# Recognizing the bS18 alanine N-acetyltransferase with a minibinder

A surface that mixes aromatic rings, exposed backbone and charges of both signs poses a chemical problem: a partner must cover the nonpolar patches while compensating the polar groups it shields from water. Such a site, on the gammaproteobacterial [ribosomal protein bS18]-alanine N-acetyltransferase, was the target of a 78-residue minibinder. Every structure and effect on binding described here came from computation, not experiment.

Target sequence: MSGLFDAIKQWVDYDAERDFYEKHFPSLRENPETVFRPMRKADLKAVSVIEESAYEFPWEPATFKDCLKTGYCCWVAERARQVVAYGILTVGAGEAHVLNICIDPQIQRQGLGRKMMVQLMEVAKSHRAEMMFLEVRPSNTRAVNLYLSLGFNEIGQRKGYYPANNGREDALVMACML

Starting binder: SVAREVYRAIMKAPSNDFETYKKKLTKALKKIRKRAKKDGDKKSAKIVKKMLKYLAKQKKDSPEIDLELFAFILELER

Co-folded model of the target and the binder:
């Protein structure tokens, strides 16, 4: 690790030191376990910070609070007692609908998006949902590819569903059998 | 159930523009409300009426609309 510009040091700032210990002490190579649990009011600040860092058009903090009050299935992923991902799901009428899902941008590329989606799918199954639906920006090719790999298929679109800098962006509507 | 019919209407209505989506969803919700009234399900009919009033005020599609519409579906199931 070299340079003052490794600005994201909280989680990965030990790459060089961590690599040394893992090479000489293999038992220390175990990754921190990701723990999935229901979102609490105490998580809302961390969730909002991640949301604002991840999206040009983030949800307002009040929206997350309203989701808890409404009774949506709101979940977080923790690593080392820090919120690193969250997902909001409604399960009603025998169907599940993903309302929001986000991985802390600083920890992406570690399969956490897949793990978060799998967890939400398991939550939906535990509520006896038969199908899961979501919307996604077509420009978010990484998310689209993840959803395809999980068995989602495009079933439609919603014109102008998302805000964008010069107008609006359509949504792809995708669905998966559970 | 009324909740299931409403969810299906929401997911089948998407179209090339919001006004067409709104018209399709409105038409489907009116039919669902009429059936709920005919079946004596006053509670569901009242909730669908509130959904129709909410939808009538909306000018564009958005994730926020879904948050409100899905809250009505949960209310239908209580």
């Amino acid at each position: 690790m070299s340079g003052l510009f490794d600005a994201i040091k909280q989680w990965v700032d030990y790459d060089a030191e961590r690599d040394f210990y893992e090479k000489h002490f293999p038992s220390l190579r175990e990754n921190p376990e990701t723990v999935f649990r229901p979102m609490r009011k105490a998580d809302l600040k961390a969730v909002s910070v991640i949301e604002e860092s991840a999206y040009e058009f983030p949800w307002e903090p009040a929206t997350f609070k309203d989701c808890l009050k409404t009774g949506y299935c709101c979940w977080v992923a923790e690593r080392a007692r820090q919120v690193v991902a969250y997902g909001i799901l409604t399960v009603g009428a025998g169907e599940a609908h993903v309302l929001n899902i986000c991985i802390d941008p600083q920890i992406q590329r570690q399969g956490l998006g897949r793990k978060m989606m799998v967890q939400l799918m398991e939550v939906a199954k535990s509520h006896r949902a038969e199908m899961m639906f979501l919307e996604v920006r077509p420009s978010n090719t990484r998310a689209v590819n993840l959803y395809l790999s999980l068995g989602f298929n495009e079933i439609g679109q919603r014109k102008g569903y998302y805000p964008a800098n010069n107008g609006r962006e359509d949504a792809l509507v995708m669905a998966c059998m559970l | 159930s009324v909740a299931r019919e409403v969810y299906r209407a929401i997911m089948k209505a998407p179209s090339n523009d919001f006004e067409t989506y709104k018209k399709k969803l409105t038409k489907a919700l009116k039919k669902i409300r009429k059936r709920a009234k005919k079946d004596g399900d006053k509670k569901s009919a009242k909730i669908v009426k509130k959904m129709l009033k909410y939808l009538a005020k909306q000018k564009k599609d958005s994730p926020e609309i879904d948050l409100e519409l899905f809250a009505f579906i949960l209310e239908l199931e209580r």

The binder faced the target with its first and fourth helices and the loop preceding the fourth. Each design was made from, and compared with, the current lead, initially this starting sequence.

## S62N

The S62N variant's predicted affinity sank far below the current lead's. Binder Ser62 had only grazed target Tyr161 and Arg168, and asparagine made no lasting contact. Neighboring Asp61 lost its backbone hydrogen bond to Arg168, hinting at a disturbed loop, but the contacts scarcely explained so large a drop.

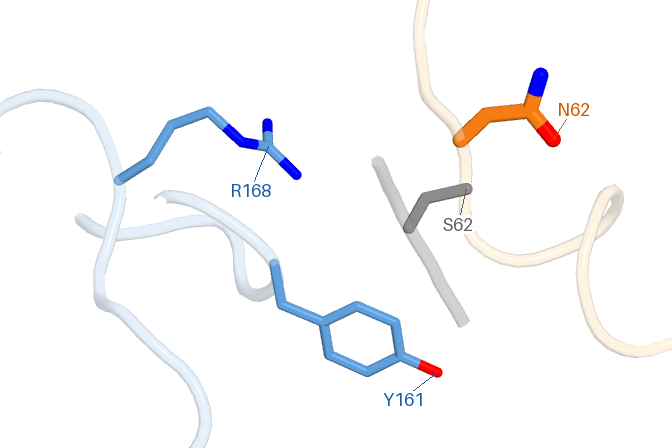
S62N beside target Tyr161 and Arg168, with the old side chain gray, the new one orange and target residues blue. Each close-up shows one of several predicted models, with close polar atoms joined by dashes; a bond that most other predictions lack is treated as absent in the text.

## Y7F

With Y7F swapped in, the design was predicted to be a much weaker binder. Tyr7, in the binder's first helix, had rested against target Glu95 and Phe133 and hydrogen-bonded to His97. Removing just its hydroxyl left no reliable bound arrangement, suggesting that this position needed a polar tip.

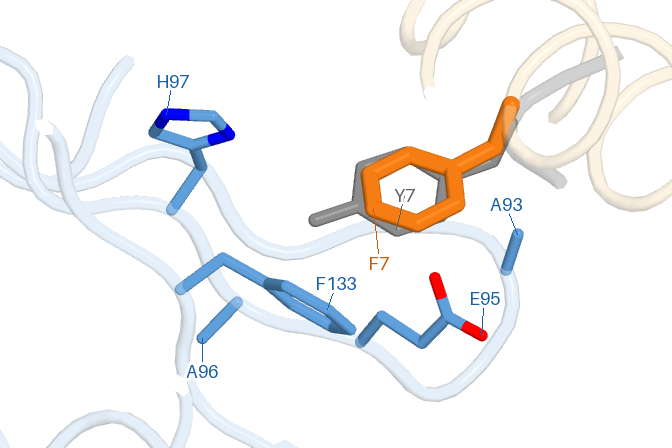
Y7F near target Glu95, His97 and Phe133.

## N16Q and E77A

Under N16Q and E77A, modelled binding deteriorated. Binder loop residue 16 brushed target Lys159 either way. Glu77, in the fourth helix, had lain against target Gly92 and hydrogen-bonded to the Ala93 backbone, and alanine kept neither contact. That loss may have mattered, though neither mutation was tested alone.

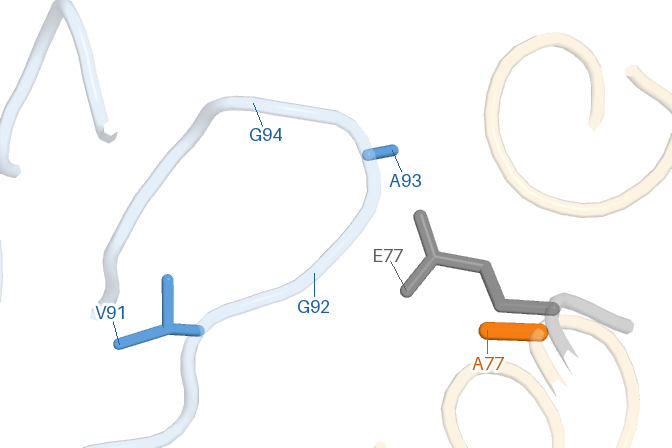
E77A near target Gly92 and Ala93.

## D66E and E77Y

For D66E with E77Y, computed binding was much worse than the current lead's. Asp66, in the binder's fourth helix, had formed a salt bridge with target Arg158 and a hydrogen bond with Tyr161. A longer acid there, or a ring replacing Glu77, might have fitted poorly, but no dependable complex emerged to distinguish them.

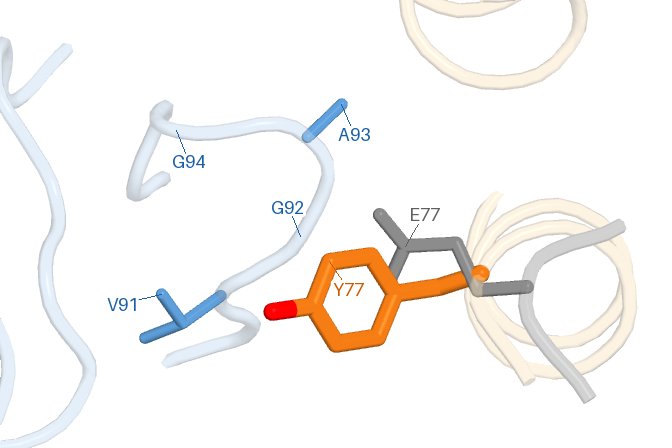
E77Y near target Gly92 and Ala93.

## D17E and D66N

The binding outlook for D17E with D66N was likely neutral. Binder Glu17 reached target Lys159, where the shorter aspartate had made no stable contact. Binder Asn66 gave up the salt bridge but escaped the like charge of target Glu135, hydrogen-bonding to Glu135, Arg158 and Tyr161. These effects may have balanced, and the starting sequence remained the current lead.

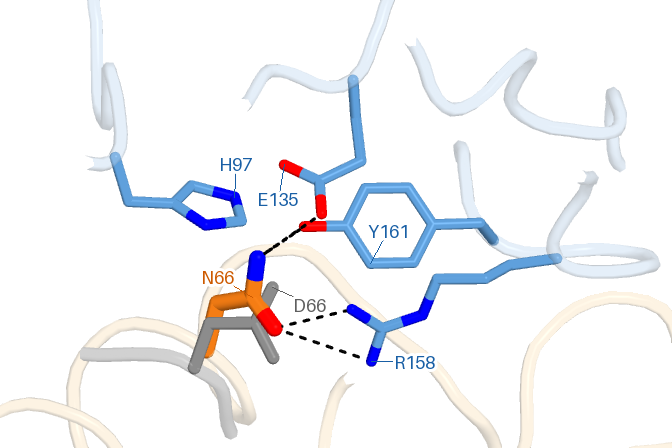
D66N among target Glu135, Arg158 and Tyr161.

## P14M

With P14M, the binder's predicted hold on the target tightened. At the end of the first helix, proline and methionine both lay against target Arg158, but the longer, flexible methionine may have fitted its aliphatic stem better. Binder Arg78 also gained a hydrogen bond to the target Thr70 backbone. This design became the current lead.

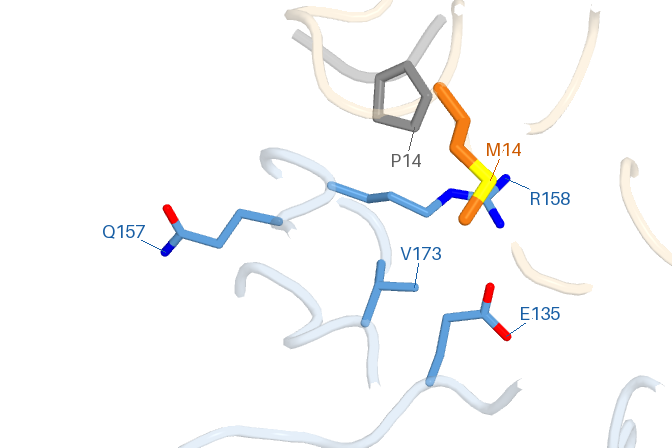
P14M near target Arg158 and Val173.

## M14S and D61Y

The affinity of the M14S and D61Y variant probably fell below the current lead's. Binder Ser14 still touched target Arg158, though with a smaller side chain. Tyrosine in the binder's loop replaced the Asp61 salt bridge to Arg158 with packing, and binder Pro63 lost target Tyr161 and Tyr162. Either mutation could have been responsible.

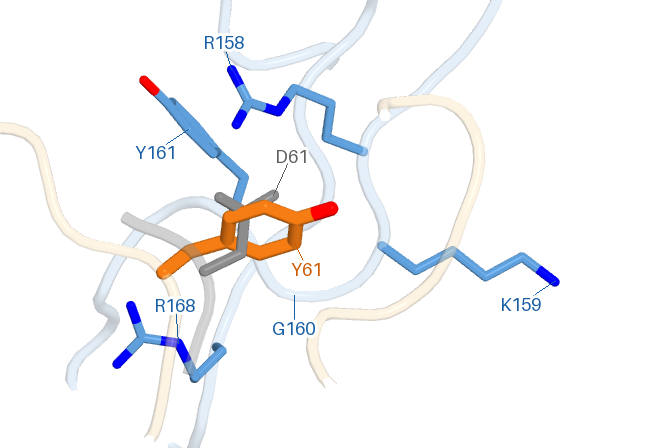
D61Y near target Arg158, Tyr161 and Arg168.

## Y21W and P63F

Introducing Y21W and P63F gave a far weaker binder in the prediction. Position 21, in the second helix, went from slight contact with target Arg158 to nothing persistent. Binder Pro63 had nestled against target Tyr161 and Tyr162, whereas phenylalanine exchanged Tyr162 for Trp59. Binder Leu67 lost Trp59 and target Leu99, perhaps crowded out by the ring.

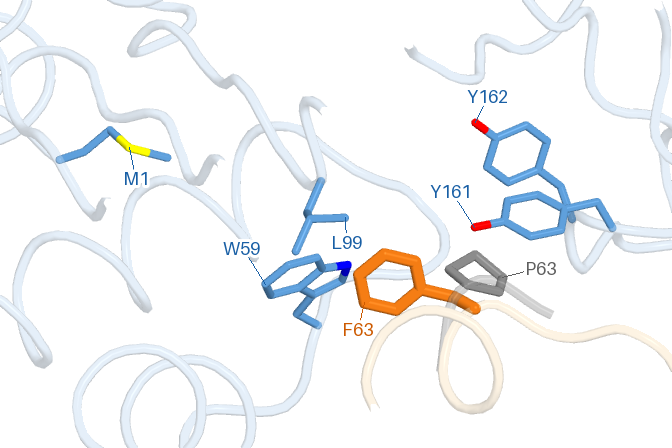
P63F near target Trp59, Tyr161 and Tyr162.

## L67P and F70Y

After L67P and F70Y, modelled binding declined sharply, and the binder could not be placed with confidence. Its Leu67 had covered target Trp59 and Leu99, while its Phe70 sat among target Tyr72, Thr90, His97 and Leu99. Proline could have distorted the fourth helix, or the added hydroxyl could have been buried without a partner.

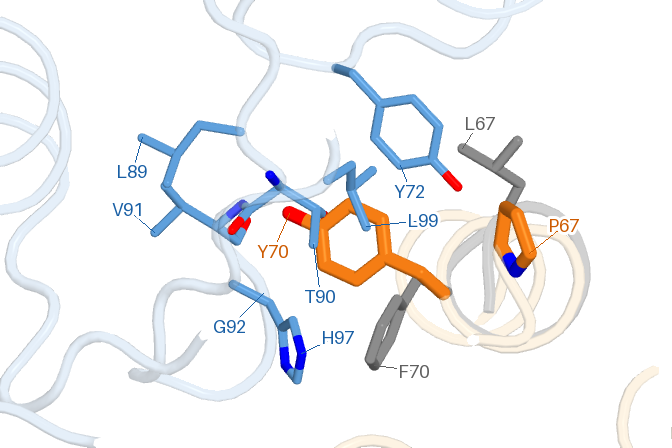
F70Y and L67P, laid onto the earlier design's pose, near target Tyr72, Thr90, His97 and Leu99.

## K60Q and R78K

For K60Q with R78K, computed binding was better than the current lead's. Binder Lys60 had held a positive charge beside target Arg168, and glutamine kept the packing without that repulsion. The binder's terminal Lys78 lost the hydrogen bond to target Thr70. Charge relief was the plausible benefit, though it was not isolated. Both mutations were carried forward.

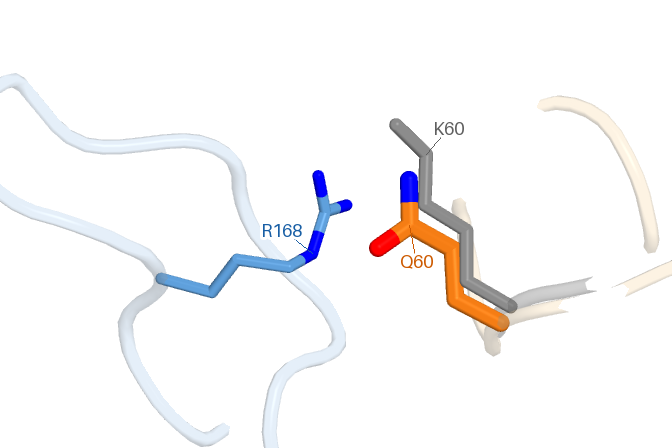
K60Q beside target Arg168.

## Y7R and S15T

The predicted affinity of the Y7R and S15T variant rose above the current lead's. Binder Tyr7 had by then been resting on target Ala93, Glu95 and Phe133. Arginine instead lay across Gly92 and hydrogen-bonded to Thr90 and the Val91 backbone. Binder Thr15, with its extra methyl, settled against target Gly156 and Val173, which serine had merely skimmed. Either mutation may have helped, and both were kept.

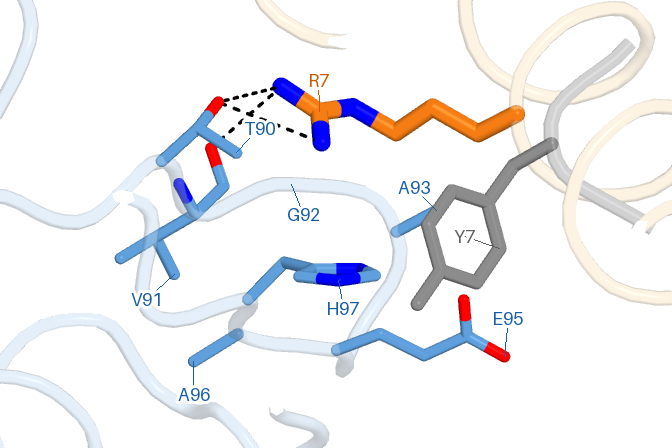
Y7R near target Thr90, Val91 and Gly92.

## D61L

With D61L swapped in, the binder was expected to bind more weakly. Leucine touched target Arg158 and Tyr161 but could not replace the salt bridge, and binder Gln60 lost a hydrogen bond it had formed with target Arg168. Like the tyrosine design, this suggested that packing could not substitute for charge here.

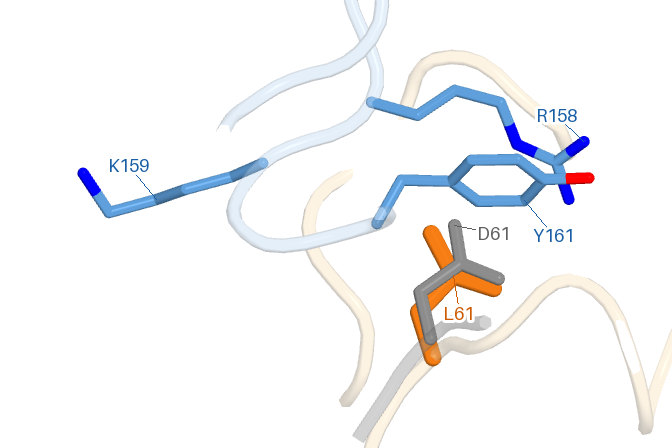
D61L beside target Arg158 and Tyr161.

## R7S and A71I

The outlook for R7S with A71I was likely strongly negative for binding. Binder Ser7 hydrogen-bonded to target Glu95 but lost arginine's contacts with Thr90, Val91 and Gly92, presumably for lack of reach. In the fourth helix, bulkier Ile71 lost the backbone hydrogen bond from Ala71 to target Tyr72. Their separate costs remained unknown.

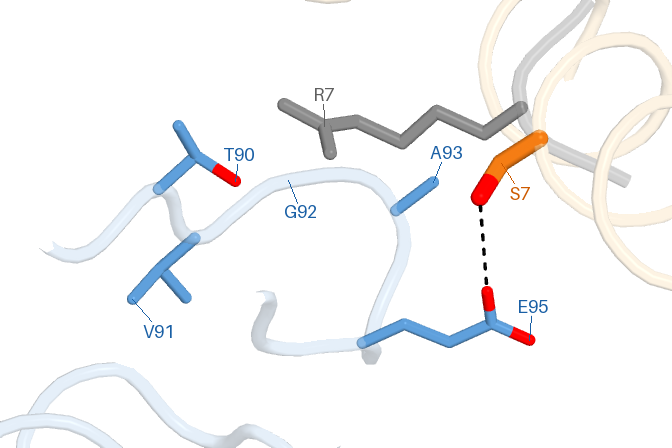
R7S near target Thr90, Val91 and Glu95.

## D66W and L74W

With D66W and L74W, the modelled hold loosened greatly. Binder Trp66 still hydrogen-bonded to target Tyr161 but forfeited the Arg158 salt bridge. Binder Leu74 had covered target Thr70, Gly71 and Tyr72, and tryptophan gained a hydrogen bond to the Thr70 backbone while losing Tyr72. First-helix contacts also shifted, suggesting that the added bulk unseated the binder.

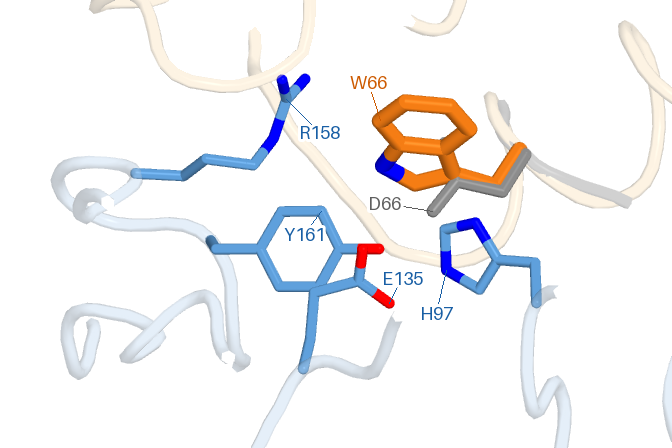
D66W among target Glu135, Arg158 and Tyr161.

## R4I and S62D

With R4I and S62D, predicted binding held steady. Binder residue 4 touched target Ala93 either way. Binder Asp62 gained a salt bridge to target Arg168 while Gln60 lost its hydrogen bond there, possibly an even trade. Neither mutation was kept.

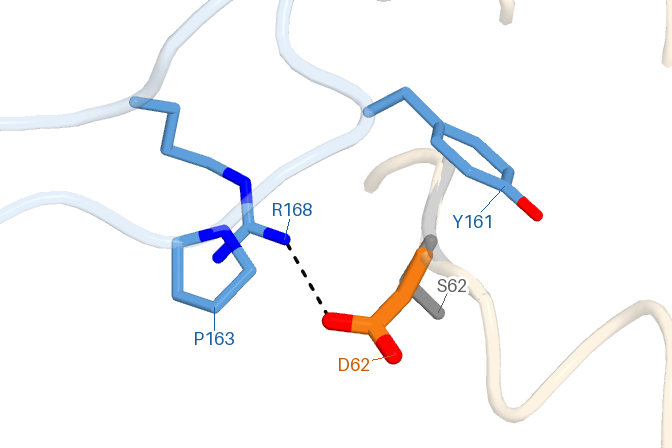
S62D near target Tyr161 and Arg168.

## The resulting design

The best design combined Y7R, P14M, S15T, K60Q and R78K. Its interface was modelled with confidence, and its predicted binding far exceeded the starting binder's.

Final binder: SVAREVRRAIMKAMTNDFETYKKKLTKALKKIRKRAKKDGDKKSAKIVKKMLKYLAKQKQDSPEIDLELFAFILELEK

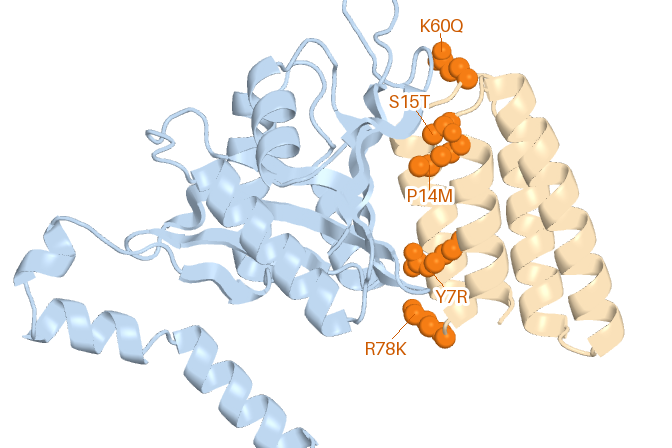
The final complex, with the target pale blue, the binder pale orange and the side chains that differ from the start as orange spheres.

## What the predictions favored

The preferred binder met the target's Trp59, Tyr72, Leu99, Tyr161 and Tyr162 with a nonpolar face on its fourth helix: Pro63, Leu67, Phe70, Ala71 and Leu74. Every design that enlarged one of these residues or put proline inside this helix fared much worse, although each carried two mutations.

Along the target's strands, the predictions favored a long, polar-tipped side chain at binder position 7. Beside it, Met11 and Met14 covered target His97, and Thr15 touched Val173.

Around target Arg158, they favored an acid at binder position 61 and a compact hydrogen-bonding residue at 66, either aspartate or, in one paired design, asparagine. Facing target Arg168, neutral glutamine appeared preferable to lysine at position 60. The clearest things to avoid, each tested alone, were phenylalanine at binder position 7, leucine at 61 and asparagine at 62.